# Side-chain changes at an antibody interface with a Dyadobacter DUF4160 protein

The target is a DUF4160 domain-containing protein from Dyadobacter, possibly represented by a single domain.

Target sequence: MPKILEYFGIVFYFYSNDHLPIHVHVSYNEFETVFEIFFEEGKLKEVRLRDVPGIEALPAVQFKEARKVIEAYAEVIVNRWTDFFVLKKKVSIIKITKRL

The site combines strands, loops and the N-terminus, and the binder is an antibody Fv.

Starting sequences: VH: EVQLVQSGAEVKKPGESLKISCKGSGYKNNQLNLGWVRQMPGKGLEWMGMIDTGKDEIRYSPSFQGQVTISADKSITTAYLQWSSLKASDTAMYYCARRYRVMGIILYSPWGQGTLVTVSS VL: DIVMTQTPLSSPVTLGQPASISCRSSQSLLNSDGINVLSWLQQRPGQPPRLLIYKGSSRKSGVPDRFSGSGAGTDFTLKISRVEAEDVGVYYCMQTFQLPYTFGGGTKVEIK

In silico complex, binder last:
């Protein structure tokens, strides 16, 4: 599972399978939430919560922060998804050090 | 906040049946995923098995296979541990613990308060 | 079955001094994602266990930073940098790397 972004202790990563829609796993401490990312005509259309049984969802603060990061970095996420799953390239983590 | 509340202490005789419960509350889905753990008096912890109602999966430690039955009632978010014929060696504290995943690994938190089962003649 | 071995069995410690607890597994707990699938639990007298450390070294939210976990593969350590009265209890390592899940035998931490 490659880590792709980090934002003040919030870690964004891809997990094992690569079927559409593009989904990113987001962890903070022992908590995890999965978001689906939808593009239409090359533009971000929607960030949707995926209902996943058996995880403890992000606390409200980290959930909001995670959503902001995904919306701001949506193109980065899609490009890294393509690099990793389609082009079979290694991806490195981007540390976001400034508040959004 | 997730909580697990277990049924009260039991005093039984060998050969009697028993069913103890673990009720979940405060979590956002109705699906139950937890394990059962035995602690014999003055001893350590032993994993007995687990139930995942979302996958309709029950697994037992080999040491407990055939010795106990794990079940659940999804409608009231309650899991059960039961014996058809208790032995004195079943005297122990029994814990349920919520089983969940983060980054693909299994964690047990929180734990119920425990149910003390005493089996004596 | 993975055998988990803890040492020492008992750790009497002067208040404010460090404690160190070892856990060794009969096989590596490092999974294919590079995660050590090892947890540390605390059981205070008369209480259920509670999760302290997961993934070998990550503190659960709300756990004081005087608790730290280290190690990898088969050899893990829990340290308490300055033992407080509330830290008295039995500490267990637990693997959830493979079924059946197993615990170490426990280490009792007590104030001398």
């Amino acid at each position: 599972m490659p880590k792709i972004l980090e934002y003040f202790g919030i870690v964004f990563y891809f997990y094992s399978n690569d079927h559409l829609p593009i989904h990113v796993h987001v962890s903070y401490n022992e908590f995890e939430t999965v978001f689906e990312i939808f593009f239409e005509e090359g533009k971000l259309k929607e960030v949707r919560l995926r209902d996943v049984p058996g995880i403890e969802a992000l606390p409200a603060v980290q959930f909001k922060e995670a959503r902001k990061v995904i919306e701001a970095y949506a193109e980065v996420i899609v490009n890294r998804w393509t690099d990793f799953f389609v082009l079979k390239k290694k991806v490195s983590i981007i540390k976001i050090t400034k508040r959004l | 906040e997730v909580q697990l509340v277990q049924s009260g202490a039991e005093v039984k005789k060998p050969g009697e049946s028993l069913k103890i419960s673990c009720k979940g509350s405060g979590y956002k889905n109705n699906q139950l995923n937890l394990g059962w753990v035995r602690q014999m008096p003055g001893k350590g912890l032993e994993w007995m098995g687990m139930i995942d109602t979302g996958k309709d999966e029950i697994r037992y430690s080999p040491s407990f296979q055939g010795q106990v039955t794990i079940s659940a009632d999804k409608s009231i978010t309650t899991a059960y541990l039961q014996w058809s014929s208790l032995k004195a060696s079943d005297t122990a504290m029994y814990y349920c613990a919520r089983r969940y995943r983060v980054m693909g690994i299994i964690l047990y938190s929180p734990w119920g308060q425990g149910t003390l089962v005493t089996v004596s003649s | 079955d993975i055998v988990m071995t803890q040492t020492p069995l008992s750790s009497p410690v002067t208040l404010g001094q460090p404690a160190s607890i070892s856990c060794r597994s009969s096989q590596s707990l490092l999974n294919s994602d590079g995660i050590n699938v090892l947890s540390w639990l605390q059981q205070r007298p008369g209480q259920p266990p509670r999760l302290l450390i997961y993934k070998g070294s990550s503190r659960k939210s709300g756990v004081p930073d005087r608790f730290s976990g280290s190690g990898a593969g088969t050899d893990f350590t829990l340290k308490i940098s300055r033992v407080e009265a509330e830290d008295v209890g039995v500490y267990y390592c637990m693997q959830t790397f493979q079924l059946p899940y197993t615990f170490g035998g426990g280490t009792k931490v007590e104030i001398k």

Numbering is sequential along each chain. Initially, the heavy chain meets the target loop from P53 to E56, and both chains contact target M1 and E30. All structures and binding effects described here are computed, not measured. Each candidate derives from, and is compared with, the template, meaning the best design so far.

## CDR-H3 and its surroundings

Our model estimates that heavy-chain V102R diminishes binding. The valine rests against target E30, whereas the arginine candidate cannot be placed reliably on the target. Arginine might seem a natural partner for glutamate, but its long side chain may not fit here.

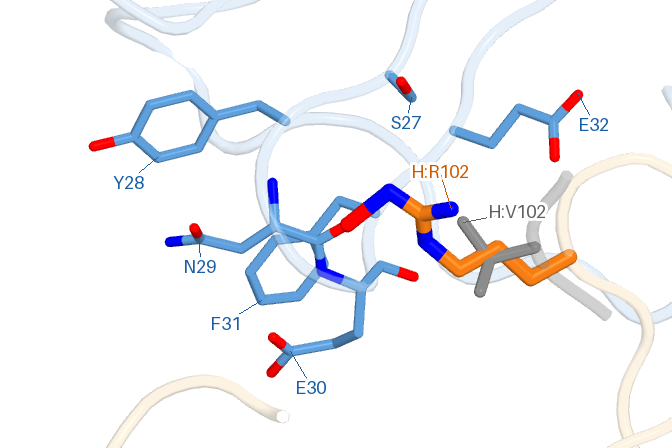
Heavy-chain V102R near target N29, E30 and F31, with the old side chain in gray, the new one in orange and target residues in blue. These views use one predicted model apiece and draw its polar contacts as dashes; the text follows the consensus of the predictions, so the two can differ.

Heavy-chain Y100F against the template gives the candidate a large advantage in predicted binding. Tyrosine touches target E30 and E56, while phenylalanine in this structure touches only E30. The ring remains and the hydroxyl goes, which suggests that this polar group costs more to bury than it returns. This candidate becomes the template.

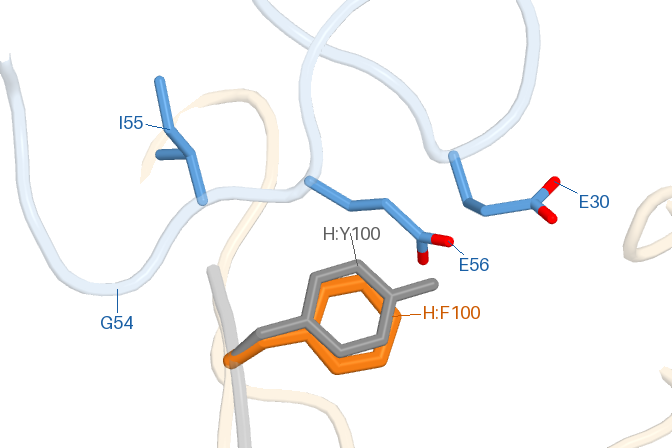
Heavy-chain Y100F with target E30, G54, I55 and E56.

Assessed for target binding, the candidate with heavy-chain R98L and light-chain D33N is predicted to bind far less strongly than the template. Leucine gives up the arginine's packing and salt bridge with target E56. In CDR-L1, asparagine preserves the aspartate's packing against target M1 and the hydrogen bond to its backbone. Light-chain S61 also loses contact with target F31. The missing charge pair is a plausible cause, although the two changes are not separated.

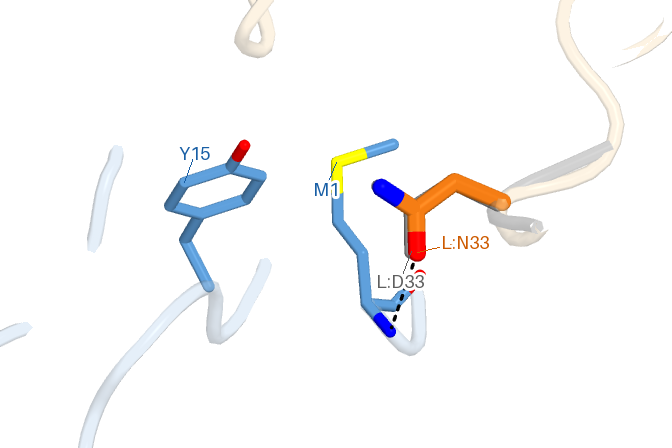
Light-chain D33N with target M1 and Y15.

Heavy-chain G104I, compared with the template, produces looser modelled binding. Glycine only grazes target Y15, whereas isoleucine packs against it, and heavy-chain M103 gains contact with target S27. However, heavy-chain R101 loses its hydrogen bond to the target P53 backbone, and light-chain S61 leaves target F31. Accommodating a side chain here may distort the loop.

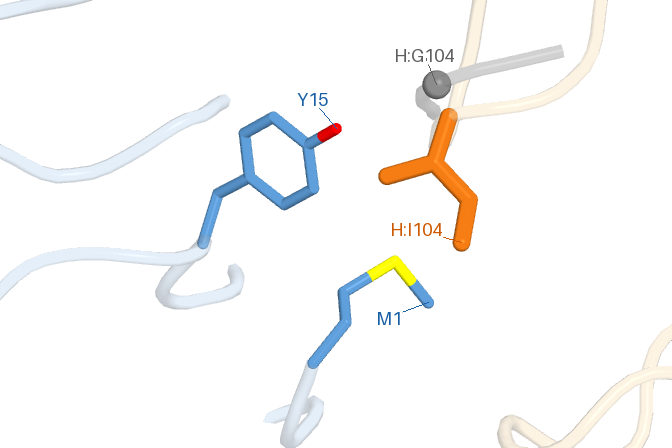
Heavy-chain G104I with target M1 and Y15.

Predicted affinity after heavy-chain Q31H and F100Y stands far below that of the template. Histidine in CDR-H1 lies against target P53, which glutamine scarcely reaches. Tyrosine keeps the contact with target E30 and adds I55 and E56. These added contacts do not explain the decline. The restored hydroxyl may contribute, but so may the histidine.

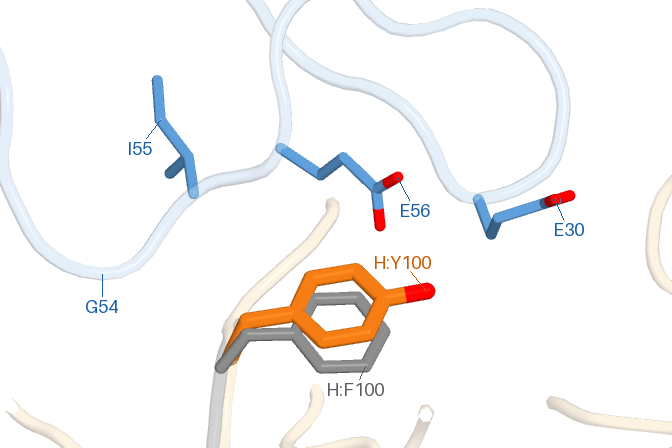
Heavy-chain F100Y with target E30, G54, I55 and E56.

Our model estimates that heavy-chain R101L with M103L greatly diminishes binding. In the template, R101 hydrogen-bonds to the backbone of target P53 and G54. M103 nestles against target M1 and Y13, while its backbone bonds to target Y13 and E32. The double-leucine candidate has no dependable bound structure, so neither change can be singled out.

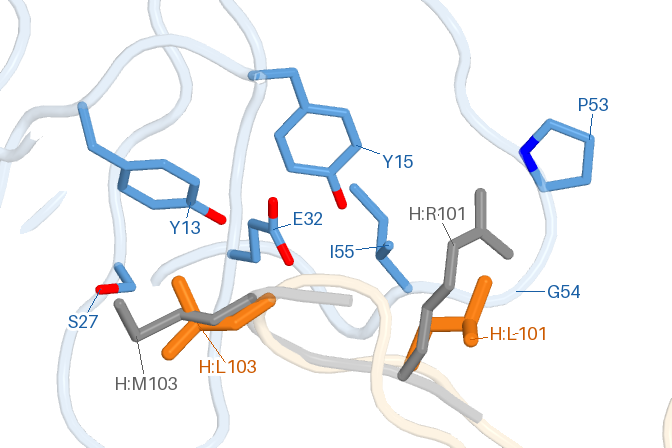
Heavy-chain R101L and M103L with target Y13, S27, E32, P53 and G54.

## The heavy chain along the target's P53–E56 loop

Heavy-chain G54Y with I106L, set against the template, gives the candidate the advantage in computed binding. In CDR-H2, glycine has no persistent target contact, but tyrosine reaches target P53. Neither isoleucine nor leucine at heavy-chain 106 steadily touches the target, and heavy-chain R101 loses its hydrogen bond to target P53. Aromatic rings pack well against proline, offering a possible explanation, though neither change is tested alone. Both enter the template.

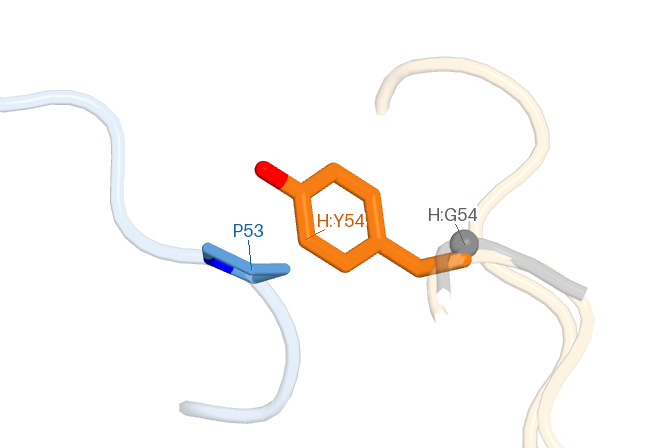
Heavy-chain G54Y with target P53.

When heavy-chain F100Y is assessed alone, the candidate is expected to bind less strongly than the template. Both rings now contact target E30 and E56, so the contacts do not distinguish them. The result again suggests that the hydroxyl is unfavorable between these carboxylates.

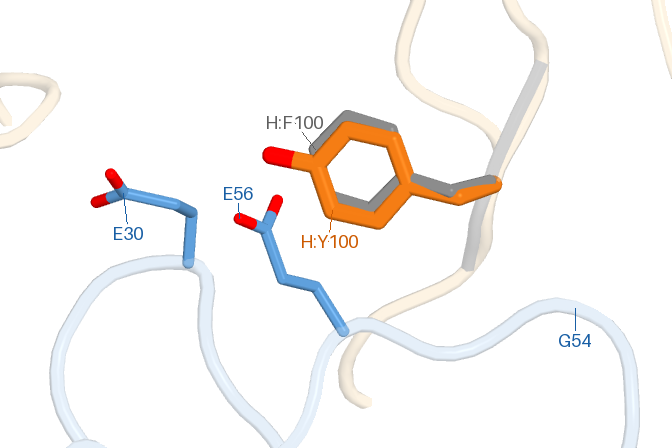
Heavy-chain F100Y with target E30, G54 and E56.

## Around target N29 and E30

Light-chain Y54H produces tighter predicted binding than the template. At this framework position, tyrosine packs against target E30 and hydrogen-bonds to the backbone of N29 and E30. Histidine touches both residues and hydrogen-bonds to N29.

Nearby, light-chain K55 gains a hydrogen bond to the target N29 backbone. Heavy-chain R101 regains its bond to target P53, and heavy-chain M103 reaches target S27. In exchange, target E30 loses packing from light-chain K60 and one hydrogen bond from light-chain S61. The smaller polar ring may let the light chain settle around target N29. The change is carried into the template.

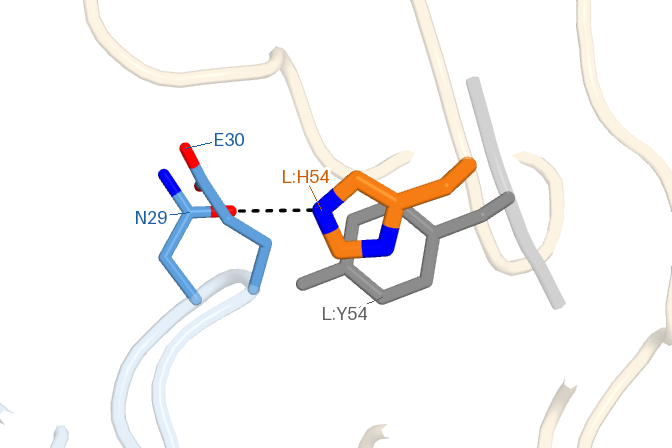
Light-chain Y54H with target N29 and E30.

Computed affinity after heavy-chain F100N and light-chain K60Y falls far below that of the template. Asparagine touches target I55 in place of the ring's contacts with E30 and E56, and tyrosine replaces the lysine's salt bridge to target E30 with packing. Heavy-chain L107 and light-chain S61 gain contacts with target E30, but contacts elsewhere with target P53, M1 and F31 are lost. Removing either the ring or the charge could account for the decline.

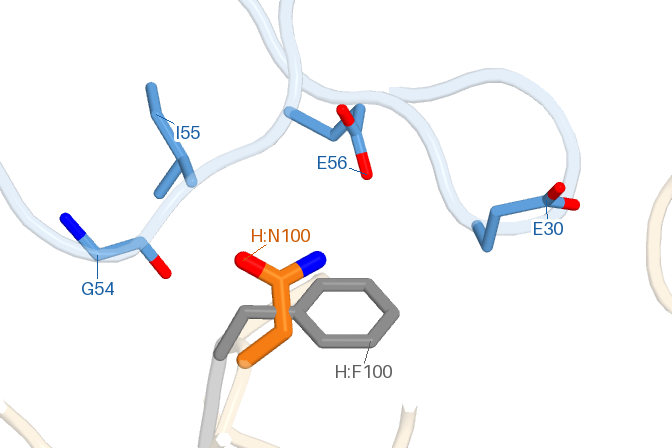
Heavy-chain F100N with target E30, G54, I55 and E56.

Our model estimates that light-chain K55I sharply diminishes binding. This CDR-L2 lysine hydrogen-bonds to the target N29 backbone, which an isoleucine side chain cannot do. The loss of that donor may matter, but the candidate's placement is too uncertain to confirm it.

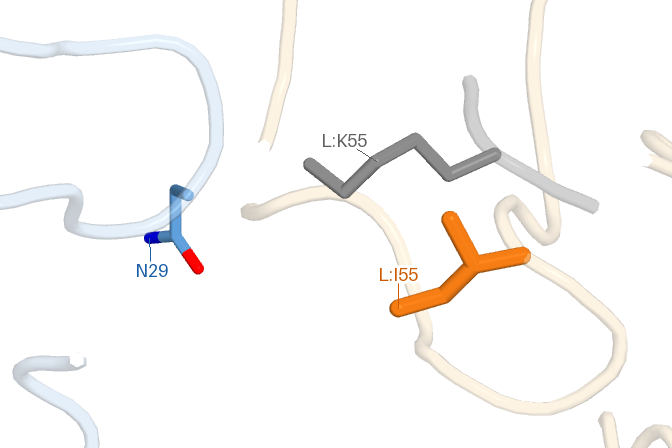
Light-chain K55I with target N29.

Heavy-chain V102P versus the template leaves the template with a large advantage in modelled binding. Proline keeps the valine's contact with target E30, and light-chain K60 gains packing there. However, heavy-chain F100 leaves target E56, and hydrogen bonds from heavy-chain R101 to target P53 and from light-chain H54 to target N29 disappear. Proline's constrained backbone may reshape CDR-H3. Together with the arginine result, this suggests a need for a compact residue with ordinary backbone geometry.

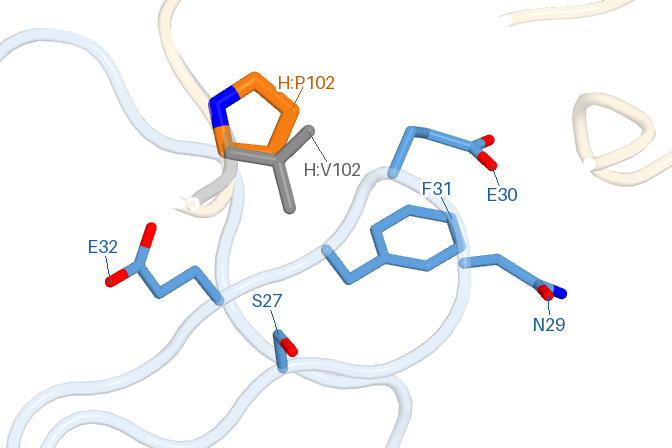
Heavy-chain V102P with target S27, N29, E30, F31 and E32.

## Contacts with target E56, M1 and Y15

Assessed against the target, the candidate with heavy-chain R98A and light-chain D33I is predicted to bind less strongly than the template. Alanine loses the salt bridge to target E56. Isoleucine still touches target M1 but lacks the aspartate's hydrogen bond to its backbone, and heavy-chain M103 loses contact with that methionine. Either missing polar interaction could contribute.

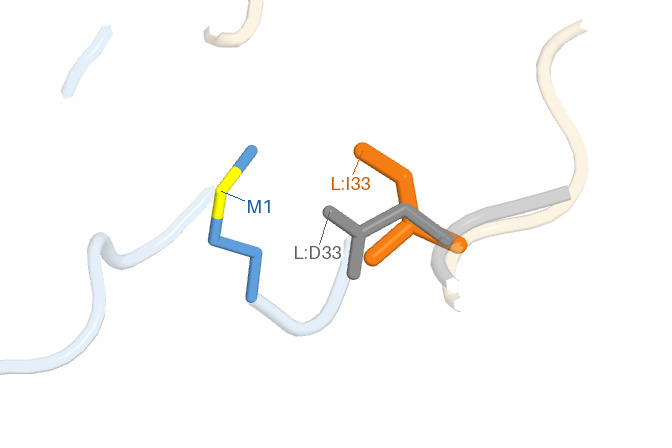
Light-chain D33I with target M1.

Heavy-chain R98L alone produces looser computed binding than the template. Leucine merely brushes target E56, where arginine forms a salt bridge. This isolates the position and supports the inference that the charge pair is useful, consistent with both paired changes that remove it.

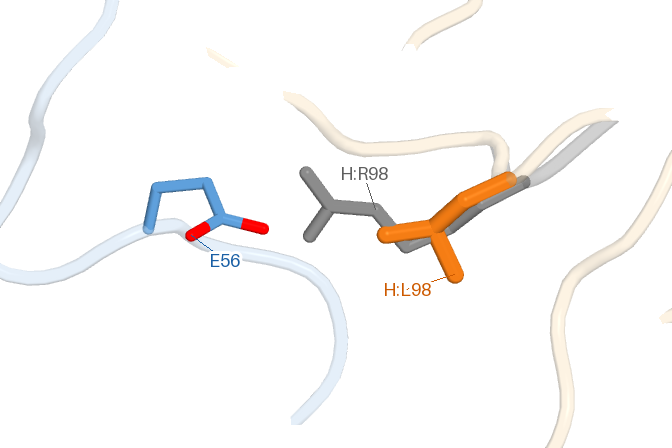
Heavy-chain R98L with target E56.

Expected affinity after heavy-chain G104Y and light-chain R59Q stands below that of the template. Tyrosine lies against target Y15, which glycine hardly meets, and heavy-chain R101 gains contact with target I55. Glutamine, like arginine, bonds to target N29 through its own backbone. The contacts do not explain the loss. A cost for bulk at heavy-chain 104 would fit the isoleucine result, but the light-chain change may also contribute.

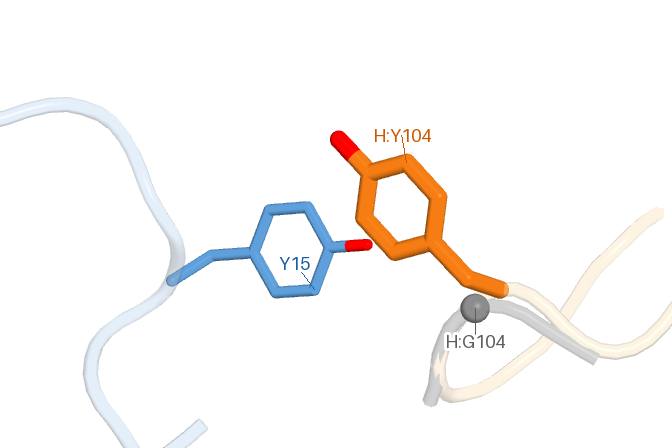
Heavy-chain G104Y with target Y15.

## The whole interface

The best design carries heavy-chain G54Y, Y100F and I106L with light-chain Y54H. It is predicted to bind far better than the starting design, and its interface is modelled with confidence.

Final sequences: VH: EVQLVQSGAEVKKPGESLKISCKGSGYKNNQLNLGWVRQMPGKGLEWMGMIDTYKDEIRYSPSFQGQVTISADKSITTAYLQWSSLKASDTAMYYCARRFRVMGILLYSPWGQGTLVTVSS VL: DIVMTQTPLSSPVTLGQPASISCRSSQSLLNSDGINVLSWLQQRPGQPPRLLIHKGSSRKSGVPDRFSGSGAGTDFTLKISRVEAEDVGVYYCMQTFQLPYTFGGGTKVEIK

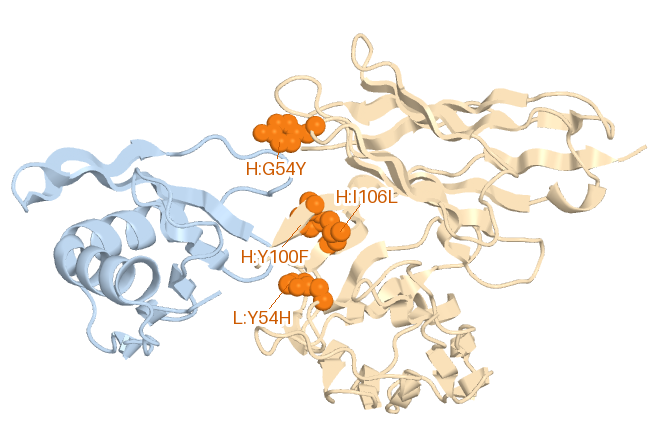
The final complex, with the target in pale blue, the binder in pale orange and side chains that differ from the start as orange spheres.

Around the target's acidic residues, the predictions favor a hydroxyl-free aromatic ring at heavy-chain 100, a compact valine at heavy-chain 102 and arginine at heavy-chain 98 to pair with target E56. Around target N29, they favor side chains that can hydrogen-bond, namely light-chain H54 and K55.

Support is less direct for positions changed only in pairs. These are heavy-chain Y54 against target P53, heavy-chain R101 along the same loop, the flexible, nonpolar heavy-chain M103 beside target M1 and Y13, light-chain D33 at target M1, and the positively charged light-chain K60 opposite target E30.

The predictions disfavor tyrosine at heavy-chain 100, arginine or proline at heavy-chain 102, bulk in place of heavy-chain G104, and nonpolar replacements for heavy-chain R98 or light-chain K55. Overall, they favor preserving the salt bridges, hydrogen bonds and CDR-H3 shape over simply adding contacts.